Designing a minibinder for a putative transcriptional regulator from Bacillales

A protein surface that mixes charged and nonpolar groups poses a chemical problem: covering it hides greasy side chains from water, but can also strip water from charges that then need partners. The site considered here, on a putative transcriptional regulator from Bacillales, is such a surface, and it is mostly helical.

The target sequence, which may be one domain of the protein: MSFDYKPFFKTLIDKEVTREQIKKDLQLSPATMAKLAKGENISMSVVDKLCDYLKCEVEDIISHVKSNKE

The starting design, a helical minibinder of 91 residues: SNNLSDAQIDRTIEGFVAEVERLENKLNAAIANGESLDEVEAEIRRLHTDAMGMLYYVRDQPDFRDIMVEIVEVIEDFLRMVDEARARAAQ

In silico complex, binder last:
Amino acid sequence: MSFDYKPFFKTLIDKEVTREQIKKDLQLSPATMAKLAKGENISMSVVDKLCDYLKCEVEDIISHVKSNKE
Amino acid sequence: SNNLSDAQIDRTIEGFVAEVERLENKLNAAIANGESLDEVEAEIRRLHTDAMGMLYYVRDQPDFRDIMVEIVEVIEDFLRMVDEARARAAQ
Repeated sequence: MSFDYKPFFKTLIDKEVTREQIKKDLQLSPATMAKLAKGENISMSVVDKLCDYLKCEVEDIISHVKSNKE
Repeated sequence: SNNLSDAQIDRTIEGFVAEVERLENKLNAAIANGESLDEVEAEIRRLHTDAMGMLYYVRDQPDFRDIMVEIVEVIEDFLRMVDEARARAAQ
């Protein structure tokens, strides 16, 4: 709805990091992974950990999906 | 235009995410308290069955299908957590 985490999954592929590896290394909960897949809110502390681990910027993790008002 | 609108599918998937979160909390609490995992495992397996059904329903809609694949994998992670917790308790 408001955010899209498809950039995160693409960044994993680009960096050759498996979902299992990052889940294990950062101890990401299964619920967090489901929220990332669906586009539900996650904490900014999780986003910070993802950026640090993947050596990337926030835009490589999330994008904002704006409503088109015009 | 199918039986369920995109909005109805989206709400159903939100329901799966809510159930994943609830069962994660319940599983973690049962492990921490040394409680039987039988009830939460049964709930996890029921959710898995329902998630597989939804995955089949959206199989021809790639965006929804990809979301449901991840949700099914997450639910399967719960089953591995149950197995690991039982193995630890048996030591």

All structures and binding outcomes here come from a structure prediction model, and none has been measured experimentally. Each variant makes one mutation in the parent, the best design so far, and that mutation is carried forward only if the variant ranks higher.

1. Problem: What does E24M do in the binder's first helix? Solution: It is expected to hurt. The model cannot reliably place either the parent or the variant on the target, so contacts offer no explanation.

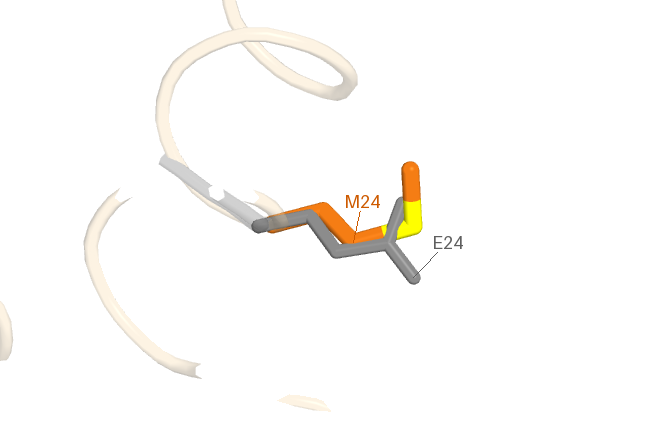
E24M, with the old binder laid onto the new pose, the old side chain gray and the new one orange; target residues, blue in close-ups, are too distant to be drawn here. Each close-up shows one of several predicted models, with close polar atoms joined by dashes; only those that persist from model to model count as bonds in the text.

2. Problem: How does E21Y, a turn earlier in that helix, compare with the parent? Solution: The variant is a poorer predicted binder. An aromatic ring replaces a carboxylate, but neither design has a dependable pose from which to read a cause.

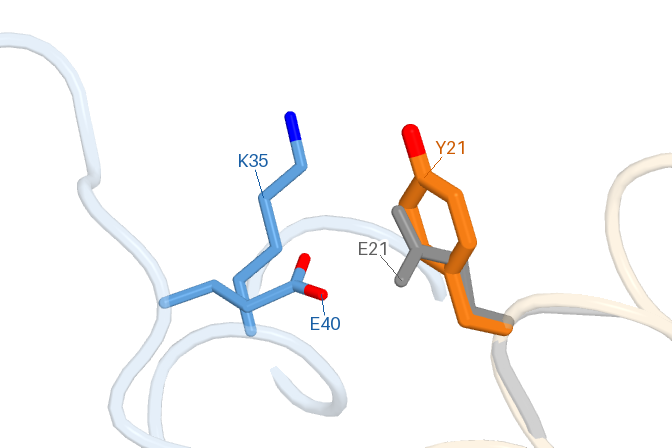
E21Y, with the old binder laid onto the new pose, beside target Lys35 and Glu40.

3. Problem: What follows when V20D puts an acid in place of a nonpolar residue in helix 1? Solution: By the model, this variant is less likely to bind. Its placement is again too uncertain to say why, and the starting design remains the parent.

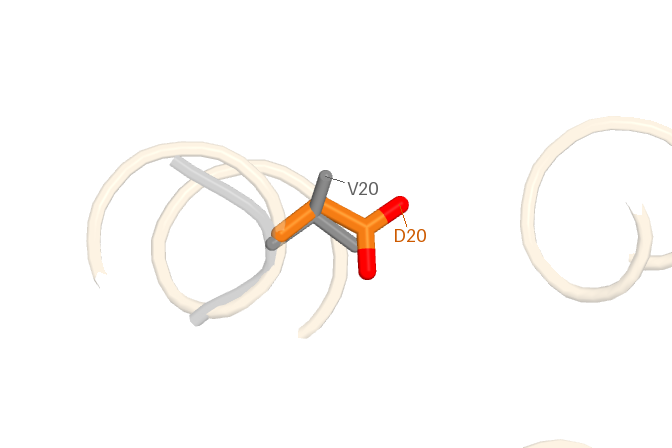
V20D, with the old binder laid onto the new pose and no target residue near enough to draw.

4. Problem: What is the effect of F78L in helix 3? Solution: The variant is a far better predicted binder and becomes the parent. The binder now takes a defined position, with its Leu78 against target Pro30. Leucine is still nonpolar but less bulky than phenylalanine, so it may fit where the rigid ring does not.

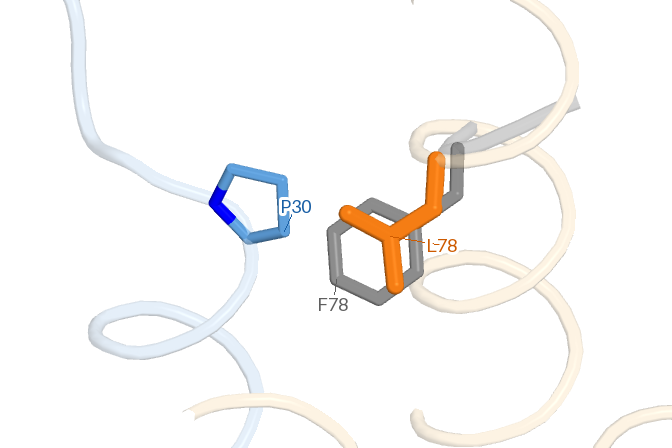
F78L beside target Pro30.

5. Problem: How does the neighbouring mutation D77M fare? Solution: It is expected to hurt. Binder Asp77 forms a salt bridge with target Lys23, while lying near the target's negatively charged Glu20. Methionine removes that possible repulsion and rests against Lys23 and Pro30, but the lost charge pair appears to be worth more.

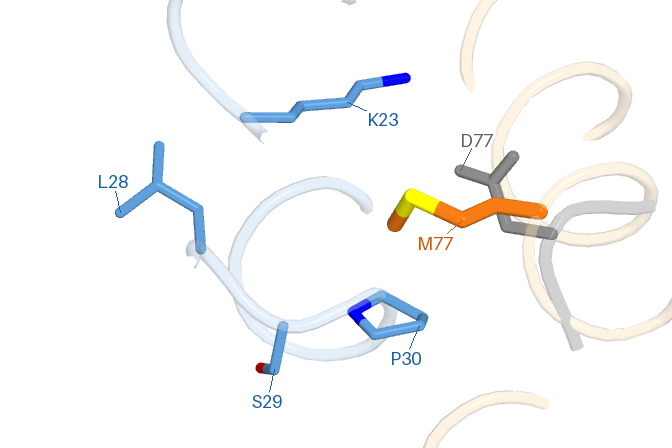
D77M with target Lys23, Leu28, Ser29 and Pro30.

6. Problem: What happens when V74A shortens a side chain in helix 3? Solution: The variant is more likely to bind, by the model, and is the new parent. Val74 touches target Pro30, Met33 and Ala34, whereas Ala74 reaches only Pro30. On the binder's first helix, Val20 now meets target Ala31, and Glu24 leaves Pro30 for Ala31 and a hydrogen bond to target Ser29. The smaller residue may let both helices settle more comfortably.

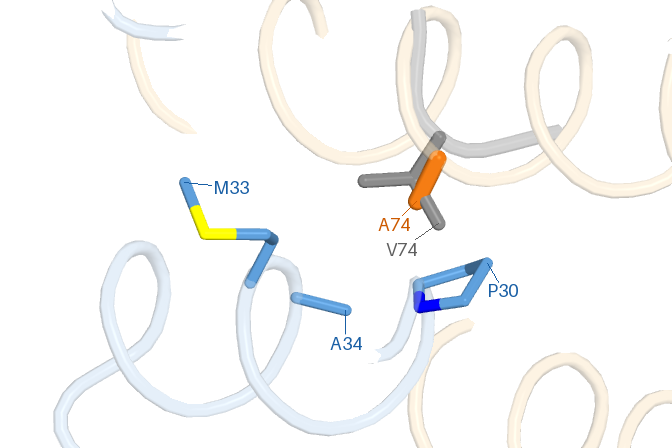
V74A with target Pro30, Met33 and Ala34.

7. Problem: What does A74I do at the same position? Solution: It gives a far poorer predicted binder. Ile74 recovers the contacts with target Met33 and Ala34, but binder Val20 and Glu24 lose their new ones, and Glu24 returns to Pro30. Alanine outranks both valine and isoleucine, which suggests there is little room here.

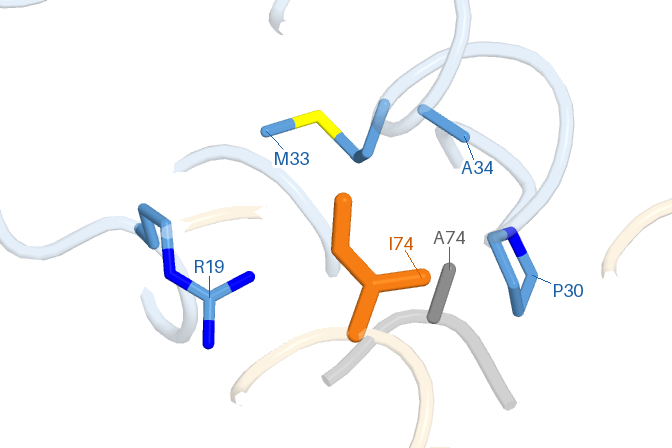
A74I with target Arg19, Pro30, Met33 and Ala34.

8. Problem: How does the design respond to I67E, earlier in helix 3? Solution: It is less likely to bind, by the model. Ile67 lies against target Ala37 and Lys38. Glu67 gives up Ala37 and forms a salt bridge with Lys38, which binder Glu14 now also touches. The charge pair probably fails to repay the lost packing and the cost of drawing a carboxylate out of water.

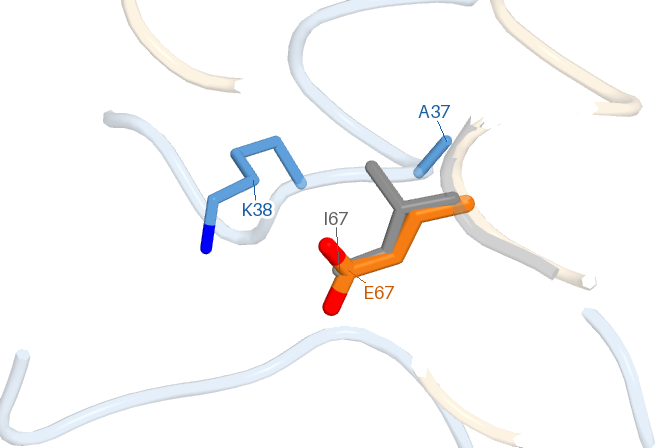
I67E beside target Ala37 and Lys38.

9. Problem: What comes of E14D, a shorter acid in helix 1? Solution: Predicted binding is about the same, so the parent stays. Glu14 only grazes target Lys38 and Glu40. Asp14 makes a salt bridge with Lys38 but also approaches the negative Glu40, and the attraction and repulsion may cancel.

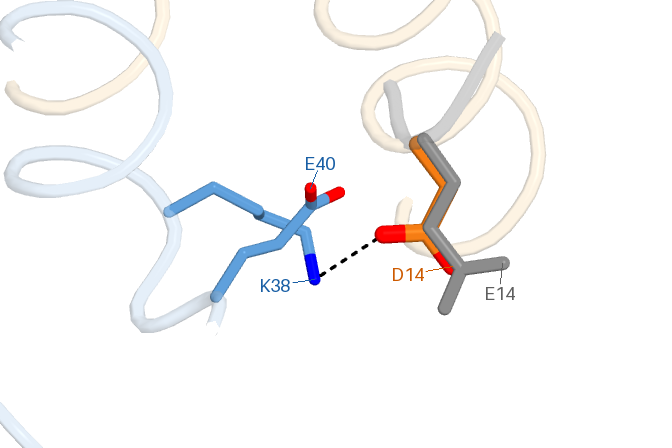
E14D beside target Lys38 and Glu40.

10. Problem: What does E39G do in helix 2? Solution: It is expected neither to help nor to hurt. Neither residue keeps any lasting contact with the target. Glycine generally destabilizes helices, but no such cost shows in this comparison.

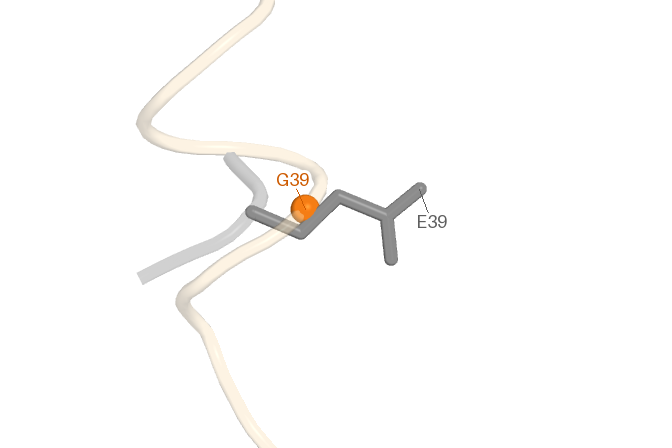
E39G, with no target residue near enough to draw.

11. Problem: How does E70M in helix 3 compare with the parent? Solution: The variant is a better predicted binder and is carried forward. Glu70 lies against target Phe9, Arg19 and Ala37, with a salt bridge to Arg19. Met70 keeps those neighbours without the bridge, and binder Val20 gains contact with target Ala34. Despite the arginine, this patch seems to suit a nonpolar side chain.

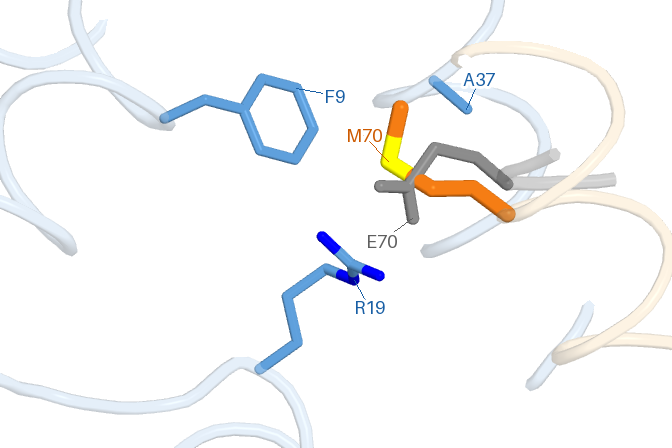
E70M with target Phe9, Arg19 and Ala37.

12. Problem: What happens when L78I moves a side-chain branch in helix 3? Solution: By the model, the variant is about as likely to bind, and Leu78 stays. Both isomers touch target Pro30. Binder Glu24 trades its Ser29 hydrogen bond and Ala31 contact for Pro30, which suggests that this hydrogen bond is not decisive alone.

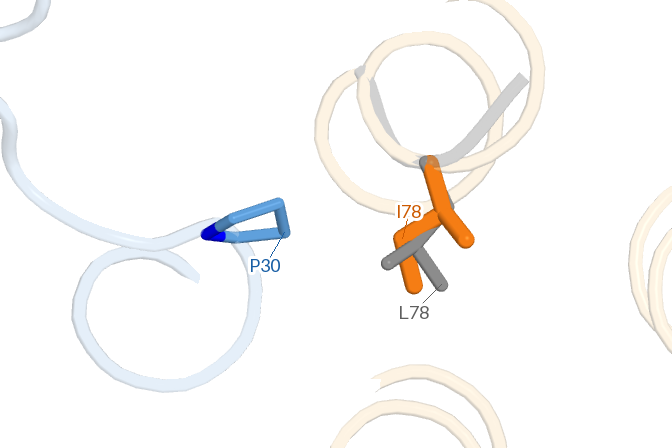
L78I beside target Pro30.

13. Problem: What is the effect of M70V in helix 3? Solution: It is expected to help, and the variant becomes the parent. Val70 retains target Phe9, Arg19 and Ala37 and adds Met33, while binder Ile71 comes against target Ala34. A compact nonpolar residue may allow a closer fit than flexible methionine or charged glutamate.

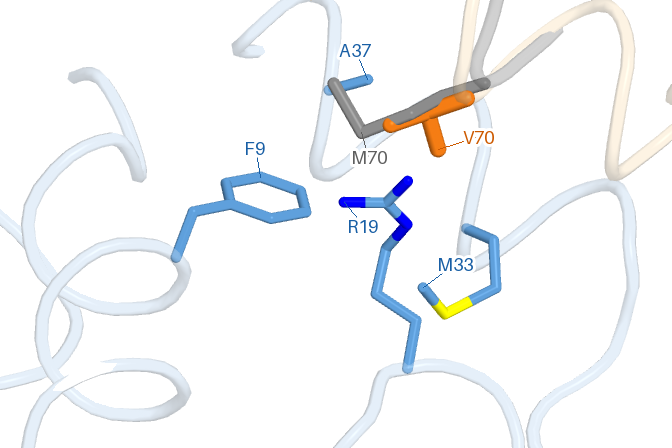
M70V with target Phe9, Arg19, Met33 and Ala37.

14. Problem: How does V17H in helix 1 fare? Solution: The variant is far less likely to bind, by the model. Val17 nestles among target Ala34, Lys35, Lys38 and Glu40. His17 adds a hydrogen bond to Glu40 but loses Lys35, while binder Val20 parts from Ala31 and binder Ile67 from Lys38. The larger, polar ring probably disturbs the fit of both helices.

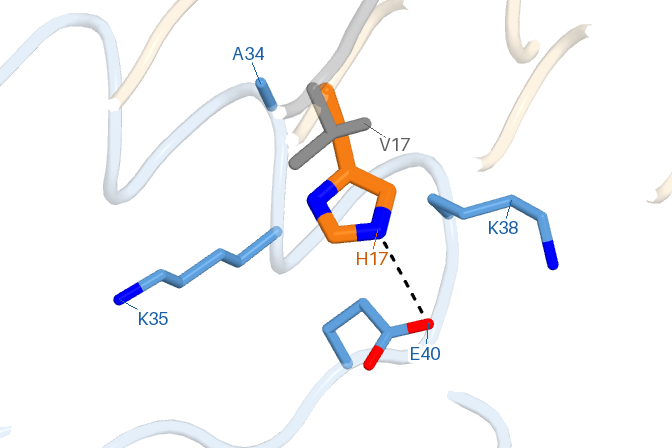
V17H with target Ala34, Lys35, Lys38 and Glu40.

15. Problem: What follows when I67T brings a hydroxyl into helix 3? Solution: The variant is a comparable predicted binder, and Ile67 stays. Like isoleucine, Thr67 touches target Ala37 and Lys38, and it adds a hydrogen bond to the Ala37 backbone. Taken with I67E, this suggests that some polarity is tolerated if the residue is uncharged and still covers Ala37.

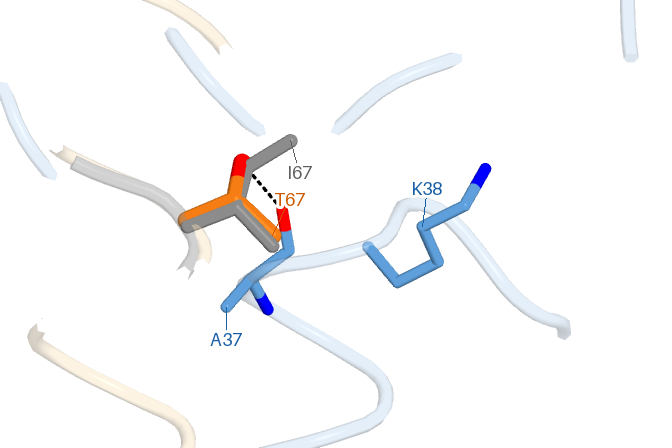
I67T beside target Ala37 and Lys38.

16. Problem: What does D77W do in helix 3? Solution: It yields a poorer predicted binder. Asp77 pairs with target Lys23 and touches Pro30. Trp77 spreads over target Lys23, Leu28, Ser29 and Pro30, but as with methionine, added surface apparently cannot replace the salt bridge.

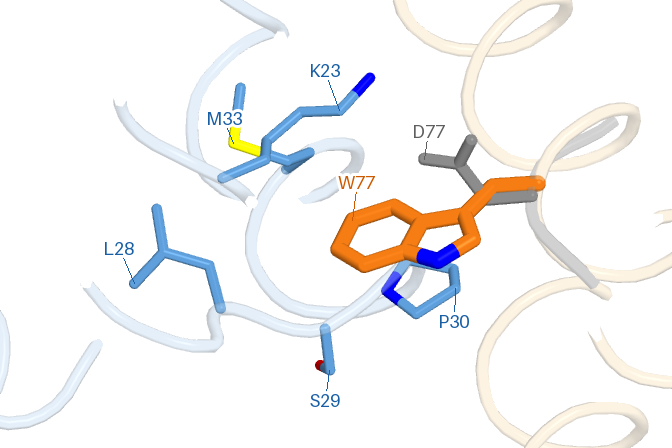
D77W with target Lys23, Leu28, Ser29, Pro30 and Met33.

17. Problem: How does the design respond to D10Q in helix 1? Solution: Predicted binding hardly changes, and Asp10 stays. Its salt bridge to target Lys38 becomes a hydrogen bond from Gln10, and binder Val70 loses contact with target Phe9. Binder Glu14 takes up a salt bridge with Lys38, which may compensate.

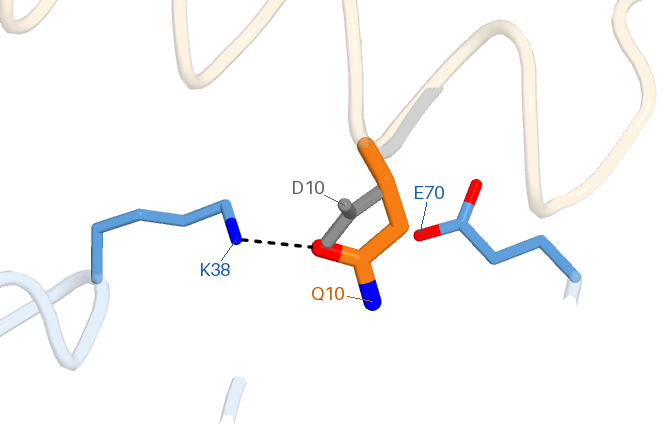
D10Q with the target's Lys38 and Glu70.

18. Problem: What comes of V20L in helix 1? Solution: It is expected to make little difference, so Val20 stays. Valine touches target Pro30, Ala31 and Ala34, and leucine keeps Pro30 and Ala31. Either nonpolar side chain seems to cover this spot adequately.

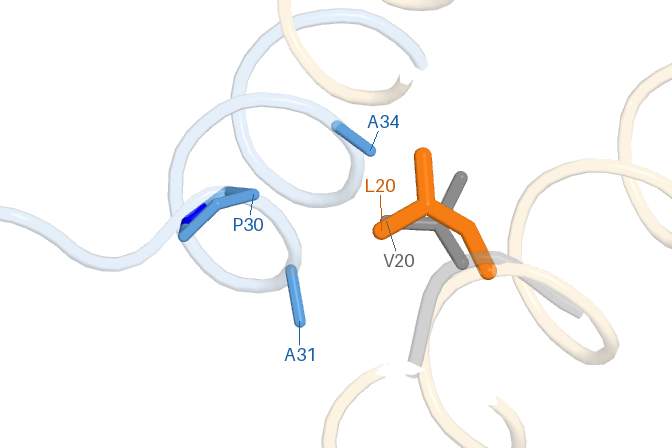
V20L with target Pro30, Ala31 and Ala34.

19. Problem: What happens when D77N turns an acid in helix 3 into an amide? Solution: The variant is a far poorer predicted binder. The parent's Asp77 pairs with target Lys23, whereas the variant cannot be reliably placed at all. Asparagine has nearly the same shape without the charge, so this result, with D77M and D77W, points to a need for the negative charge.

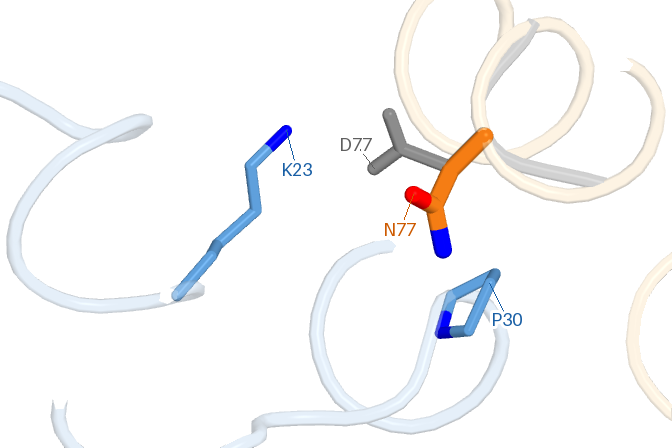
D77N, with the variant laid onto the earlier design's pose, beside target Lys23 and Pro30.

The best design overall is variant 13, which differs from the start by F78L, V74A and E70V, the last by way of methionine. It is a far better predicted binder than the start, and its interface is modelled with confidence.

Its sequence: SNNLSDAQIDRTIEGFVAEVERLENKLNAAIANGESLDEVEAEIRRLHTDAMGMLYYVRDQPDFRDIMVVIVEAIEDLLRMVDEARARAAQ

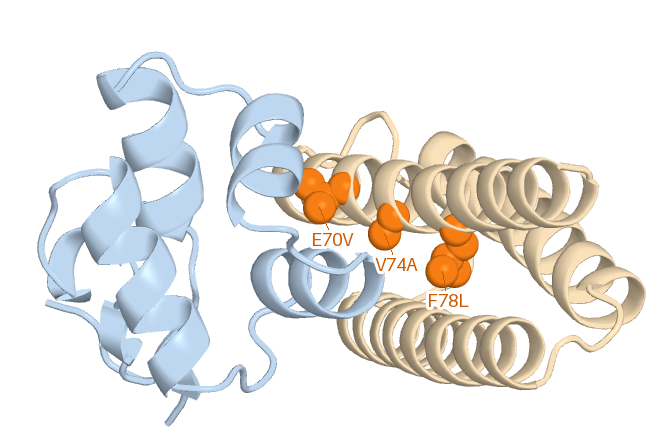
The whole final complex, with the target pale blue, the binder pale orange and the side chains that differ from the start as orange spheres.

The predictions favor a binder that lays helices 1 and 3 over the target's nonpolar stretch from Pro30 to Ala37, using compact side chains. On binder helix 3, they favor valine at 70, alanine at 74, and leucine or isoleucine at 78, with isoleucine or threonine at 67. On helix 1, they favor valine over histidine at 17 and accept valine or leucine at 20. Binder Ile13, Ile71 and Met81 also touch the target, but no variant tests them.

Around this centre, acidic binder residues meet basic target residues. The clearest preference is for Asp77 opposite target Lys23, whereas Asp10, opposite Lys38, can give way to glutamine. Binder Glu21 pairs with target Lys35 and binder Glu24 hydrogen bonds to Ser29 and the Ala31 backbone, although the evidence for keeping them comes from designs of uncertain pose. The salt bridges from binder Asp63 to target Lys6 and from binder Glu73 to target Arg19 are untested.

The predictions disfavor bulk at binder position 74, phenylalanine at 78, histidine at 17, glutamate at 67 or 70, a neutral residue at 77 and, less certainly, aspartate at 20. They favor a snug nonpolar fit with well-placed charge over simply touching more of the target.